# Interface mutations in a minibinder against an archaeal RNA 2',3'-cyclic phosphodiesterase

The starting design was an 89-residue helical minibinder, modelled against a surface of strands and loops on the RNA 2',3'-cyclic phosphodiesterase of an unclassified Candidatus Altiarchaeales organism. All structures and binding effects described here were computed, and none was measured.

Target sequence: MVSMVRAFIAIPCPEELKKNMLEIQRAINKLGKMKLVEPENIHLTLKFLGYVEDNKLNKLIDALNFISENRKFEISLRGIGAFPGPGYVRVIWVGVDKGSDKIMIIQRGIDEKLSSHGFEKDKRFHPHFTLARVRSVDKQQIRRFLREKETLEFGSFEVTEINLMESKLSPGGPIYSIIHTFELS

Starting design: MYLTKEERVKIFEKYIKKAKDEPEKRKENLLIALGKIINLLNENQEEKKVYDPLDEAEELELETVAAKTPEGLKKLVKKIEKLIEKIKK

The binder's N-terminal loop and helix 1 lay against the target loop spanning E120 to K123. Helix 2 ran from target M4, past Y51 and F48, to that same loop, where binder K36 formed a salt bridge with target E120. The next binder loop rested on target P84, and helix 3 presented acidic side chains to target R90 and R6.

Each mutation was made in the working design, meaning the best design up to that point, and was compared with it.

## 1. E61L

The E61L change was predicted to hurt binding severely. In helix 3, binder E61 had formed a salt bridge with target R6, hydrogen-bonded to target Y51 and packed against target L169. Leucine can pack but cannot supply those polar bonds, which probably explains why the variant could not be placed reliably on the target.

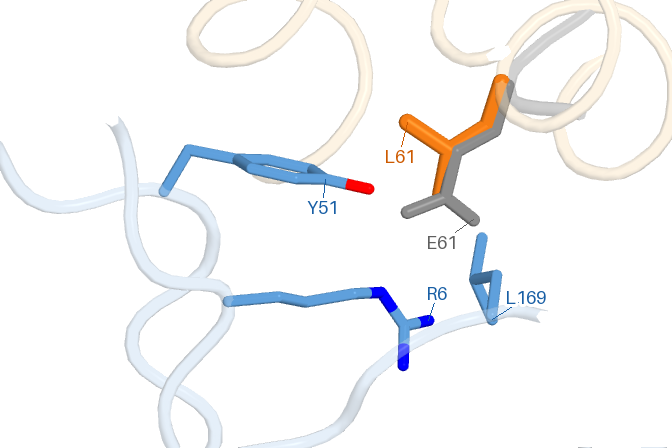
E61L overlaid on the earlier pose, with the old side chain in gray, the new one in orange and target R6, Y51 and L169 in blue. Here and below, any dashes link polar atoms that lie close in one sampled model; some don't hold up in repeat predictions, and the text doesn't count them.

## 2. E47K

For E47K, the model expected binding to fall sharply. Binder E47 had rested against target P84 and G85, and the variant had no dependable binding mode. Neither target residue is charged, so these contacts did not explain the cost of reversing the charge.

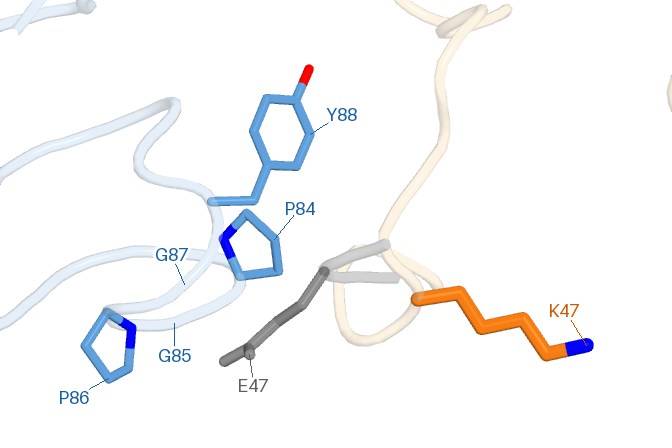
E47K overlaid on the earlier pose, beside target P84 through Y88.

## 3. Y2K

After Y2K, the binder showed a large loss in predicted affinity. Binder Y2 had lain along target K121, D122 and K123, whereas the variant's placement was uncertain. Exchanging a broad aromatic ring for a positive charge plausibly suited this lysine-rich loop poorly.

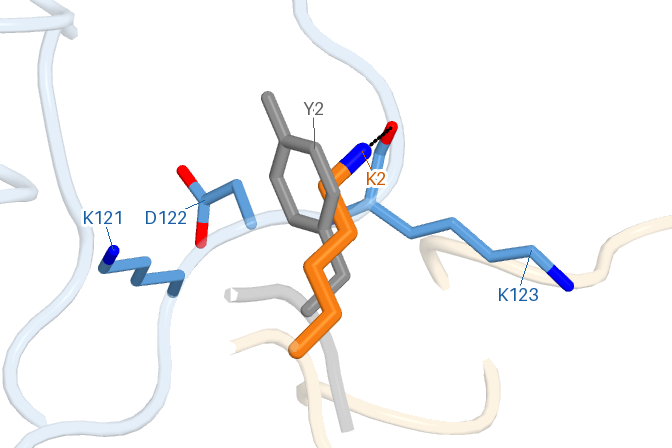
Y2K beside target K121, D122 and K123.

## 4. E46A

The E46A change helped predicted binding and was carried forward. Binder loop residue E46 had only grazed target P84 and Y88, and alanine grazed P84 alone. Binder Q45, D52 and L54 lost contacts with target P84, Y88 and R90, respectively. The contacts therefore did not account for the gain, although removing a charge that had no target partner may have contributed.

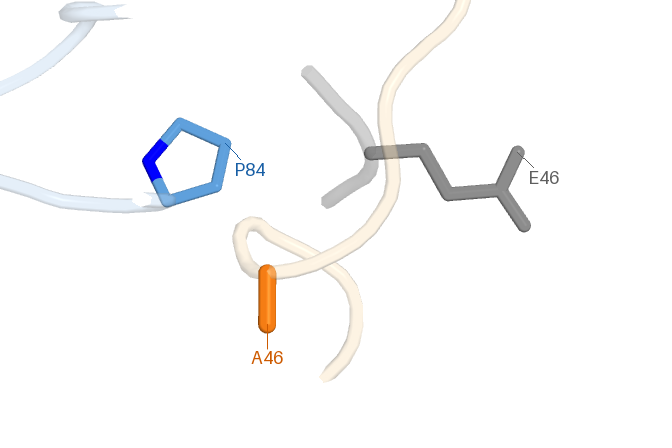
E46A near target P84, with the earlier binder overlaid on the new pose.

## 5. K48V

For K48V, binding was expected to fall. Binder K48, at the start of helix 3, had brushed target Y88, while valine brushed target P84 instead. Such light contacts explained little, but valine is shorter, uncharged and less suited to a helix.

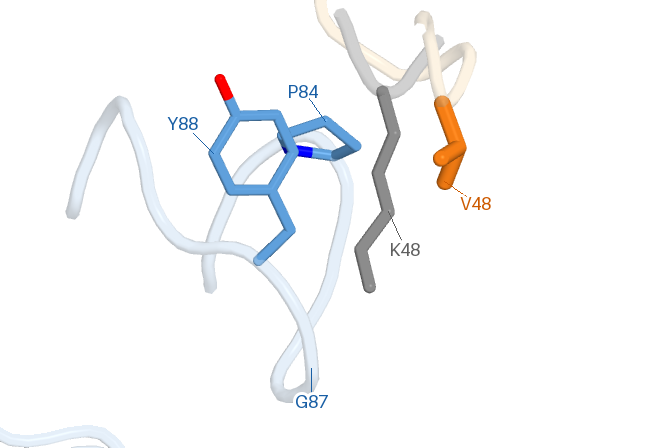
K48V near target P84, G87 and Y88.

## 6. G35P

After G35P, computed affinity dropped far below that of the working design. Binder G35 sat within helix 2, just touching target F48, G50 and Y51, and no reliable complex emerged with proline. Proline adds bulk and removes a backbone hydrogen-bond donor, so it may have both crowded the target and distorted the helix.

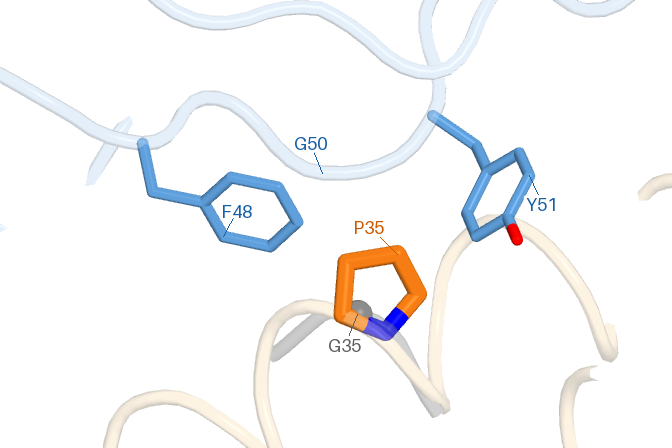
G35P overlaid on the earlier pose, facing target F48, G50 and Y51.

## 7. N39M

The N39M change hurt binding in the model. Binder N39, in helix 2, had packed against target F48 and hydrogen-bonded to its backbone, whereas methionine kept only the packing. Binder I38 gained contact with target F48, and binder D55 a salt bridge with target R135, but these apparently did not compensate for losing the polar amide.

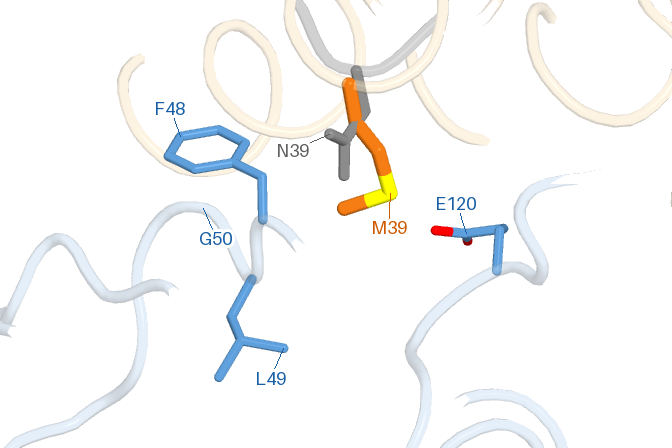
N39M with target F48, L49, G50 and E120.

## 8. G35L

For G35L, the model expected a steep fall in binding. Glycine's light contact with target F48, G50 and Y51 gave way to a poorly defined complex. Leucine is a good helix former, so its loss alongside that of proline suggested a lack of room for a larger side chain.

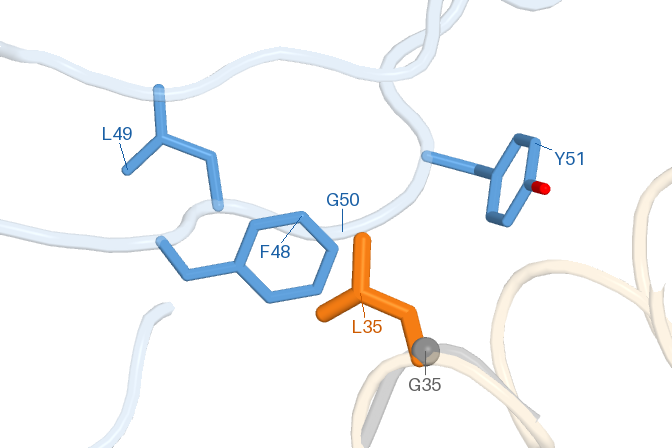
G35L overlaid on the earlier pose, facing target F48 through Y51.

## 9. E43Q

After E43Q, the binder showed a gain in predicted affinity, and the mutation joined E46A in the working design. Binder E43, near the end of helix 2, had held a negative charge close to target D122. Neutral glutamine hydrogen-bonded to that aspartate and to the backbone of target K123, while its own backbone bonded to target R124.

Binder N39 also switched from target F48 to D122, and binder Q45 and D52 regained their contacts with target P84 and Y88. Replacing repulsion with hydrogen bonding was a plausible cause in this background, though the neighboring shifts may also have mattered.

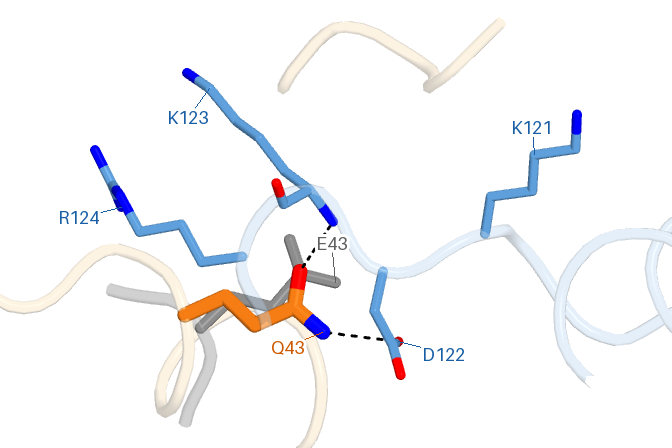
E43Q beside target K121 through R124.

## 10. Q45R

The Q45R change was predicted to help binding greatly and was retained. In the binder loop, glutamine had contacted target P84, whereas arginine lay against target F83. Binder I38, K48 and Y51 gained packing on target F48, Y88 and P84, respectively.

Binder D52 lost its bonds to target Y88 and R90, and the backbone of binder Q43 released target R124. The long side chain may have favored a seating in which broader packing on aromatic and proline rings outweighed those polar losses.

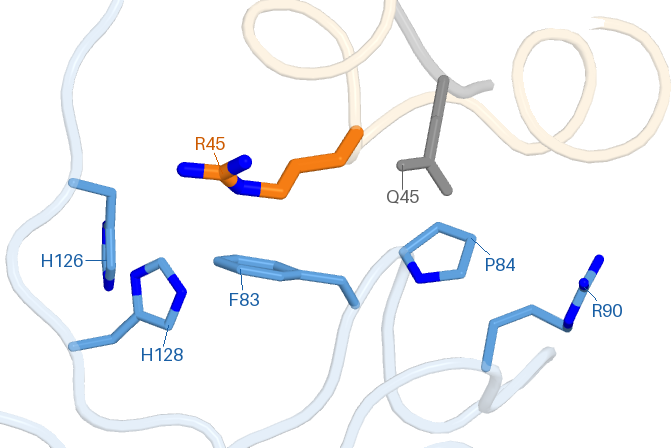
Q45R with target F83, P84, R90, H126 and H128.

## 11. Q43N

For Q43N, the model expected binding to hold, and glutamine stayed in the working design. The shorter asparagine still hydrogen-bonded to target D122 but no longer to the backbone of target K123, and binder L3 left target E120. Neither lost contact appeared essential.

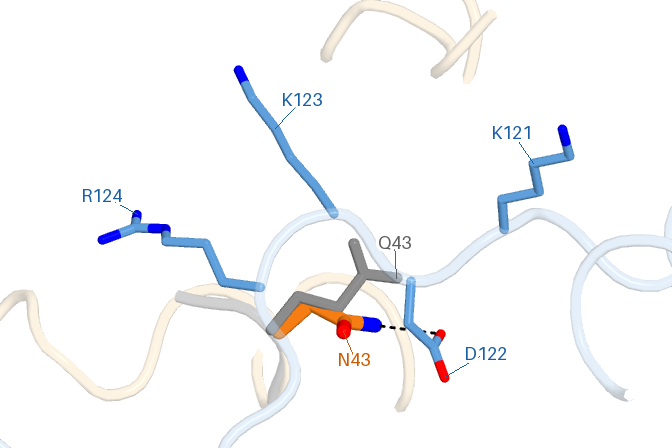
Q43N beside target K121 through R124.

## 12. K48L

After K48L, the binder showed a large loss in modelled affinity. Binder K48 had by now settled against target Y88, but leucine made no persistent target contact. Binder I38, N44 and Y51 lost contacts with target F48, R124 and P84, respectively, although binder D52 paired again with target R90. Lysine may thus have supported the seating of this whole region.

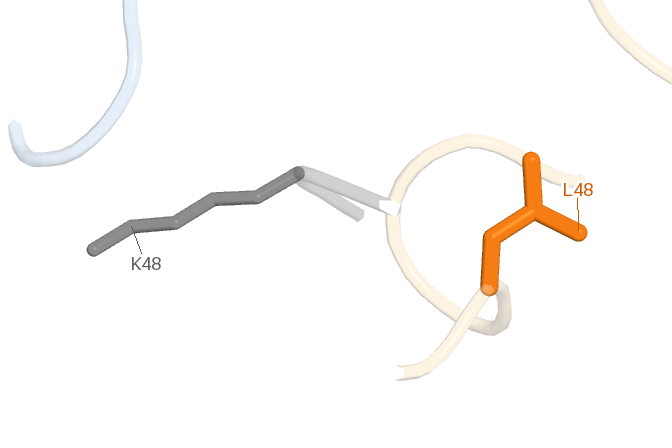
K48L with the earlier binder overlaid on the new pose and no target residue near enough to draw.

## 13. R45L

The R45L change was neutral for predicted binding, and arginine was kept. Leucine packed against target F83 as arginine had, and binder N39 regained its bond to the backbone of target F48. This suggested that the position needed a nonpolar surface against the phenyl ring more than a positive charge.

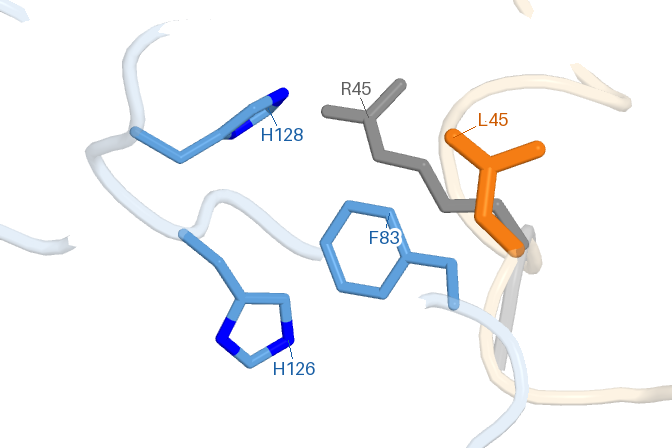
R45L with target F83, H126 and H128.

## 14. I32E

For I32E, binding was expected to hold, and the mutation was not adopted. Glutamate preserved this helix 2 position's packing on target M4 but approached the like-charged target E53. Binder N39 and Q43 lost hydrogen bonds to target D122, while binder N39 met target F48 and binder D52 paired with target R90. The gains and losses may have roughly cancelled.

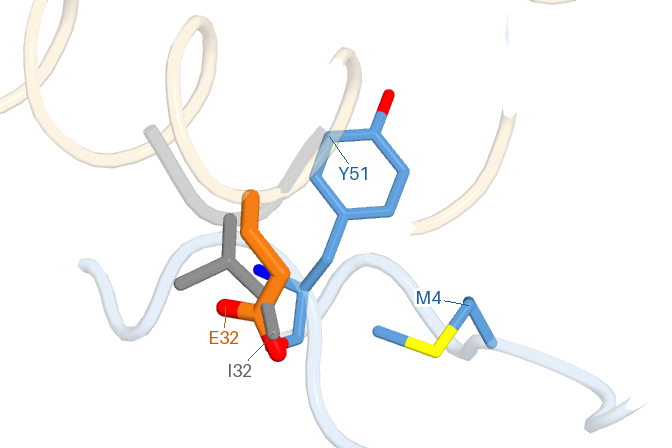
I32E near target M4 and Y51.

## 15. K48Y

After K48Y, the binder lost predicted affinity relative to the working design. Tyrosine only skimmed target Y88, where lysine had packed. Binder L3 and I38 also left target E120 and F48, and a restored salt bridge from binder D52 to target R90 did not make up the difference. A rigid ring seemed to fit less well than the flexible, charged lysine.

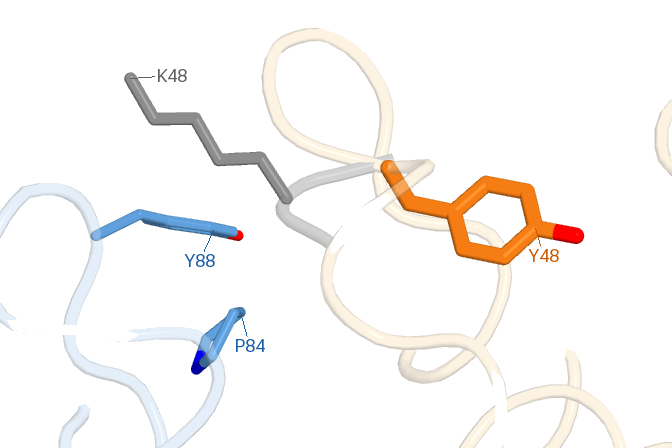
K48Y near target P84 and Y88.

## 16. Q43E

The Q43E change was computed to be neutral for binding, and glutamine remained. This reversion returned a negative charge beside target D122 and removed the hydrogen bonds to target D122 and K123, while binder N39 moved back to target F48. Glutamine's earlier advantage therefore seemed to depend on context, perhaps mattering less once binder R45 was present.

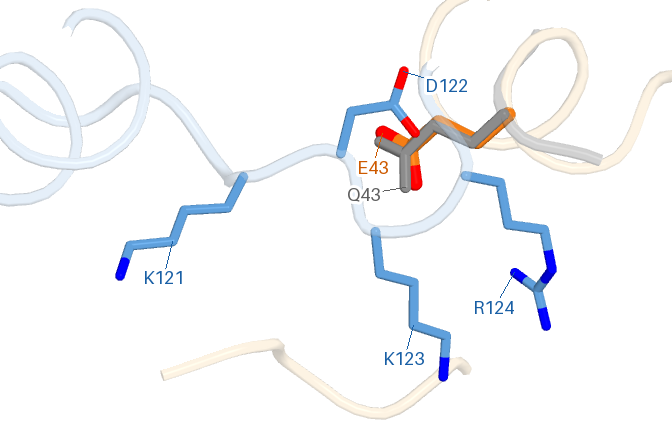
Q43E beside target K121 through R124.

## 17. N44D

For N44D, the model expected binding to stay level, and asparagine was retained. Binder N44, at the end of helix 2, had hydrogen-bonded to target R124. Aspartate formed no salt bridge with that arginine and merely grazed target P84. New hydrogen bonds from binder Q43 to target R124 may have offset this and the packing lost by binder I38, K48 and Y51.

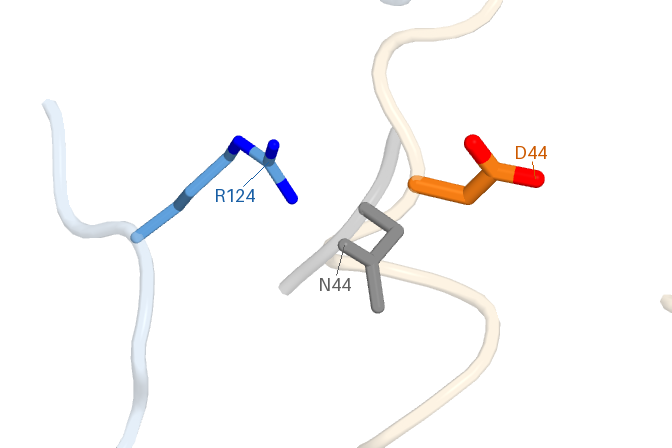
N44D near target R124.

## 18. K48I

After K48I, the binder showed a large loss in expected affinity. Isoleucine only brushed target P84 and Y88, and binder Y51 lost its packing on target P84 and R90. New salt bridges from binder E47 and D52 to target R124 and R90 did not rescue the design. As with the other replacements here, losing lysine's reach or charge was a plausible cause.

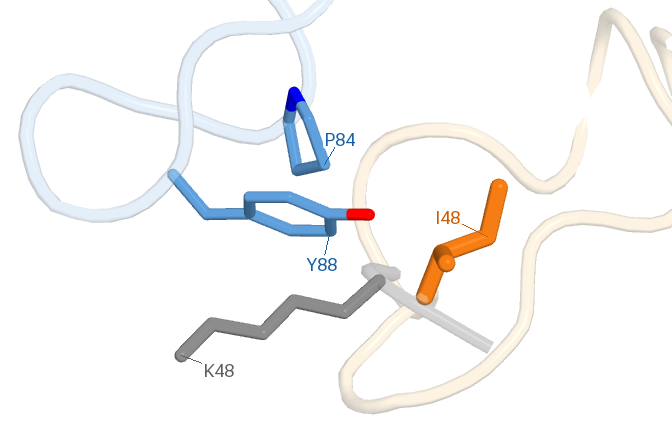
K48I near target P84 and Y88.

## The resulting design and what the target favors

Design 10, carrying E46A, E43Q and Q45R, was the best overall. It was predicted to bind far better than the starting design, and its interface was modelled with confidence.

Final design: MYLTKEERVKIFEKYIKKAKDEPEKRKENLLIALGKIINLLNQNRAEKKVYDPLDEAEELELETVAAKTPEGLKKLVKKIEKLIEKIKK

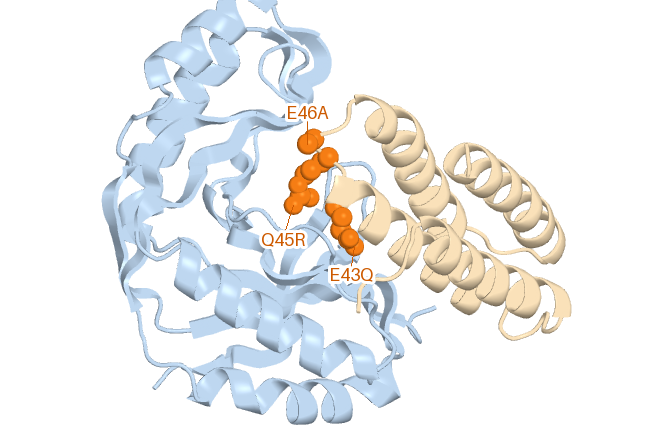
The final complex, with the target in pale blue, the binder in pale orange and the side chains that differ from the start as orange spheres.

The predictions favored a binder with glutamate at position 61 against target R6 and Y51, tyrosine at position 2 along target K121 to K123, and glycine at position 35, where helix 2 passed close to the target. Around target F83, P84 and Y88, they favored arginine or leucine at binder position 45, alanine over glutamate at 46, and lysine at 48. Polar asparagine was preferred to methionine at binder position 39. An amide at binder position 43 suited target D122, although its advantage was no longer evident after Q45R, and binder positions 32 and 44 tolerated acidic side chains.

The predictions disfavored proline or leucine at binder position 35, lysine at 2 or 47, leucine at 61, and every hydrophobic or aromatic replacement tried at 48. Extra salt bridges did not by themselves signal improvement. Overall, the model favored keeping the polar anchor at target R6 while extending packing across the target's aromatic residues.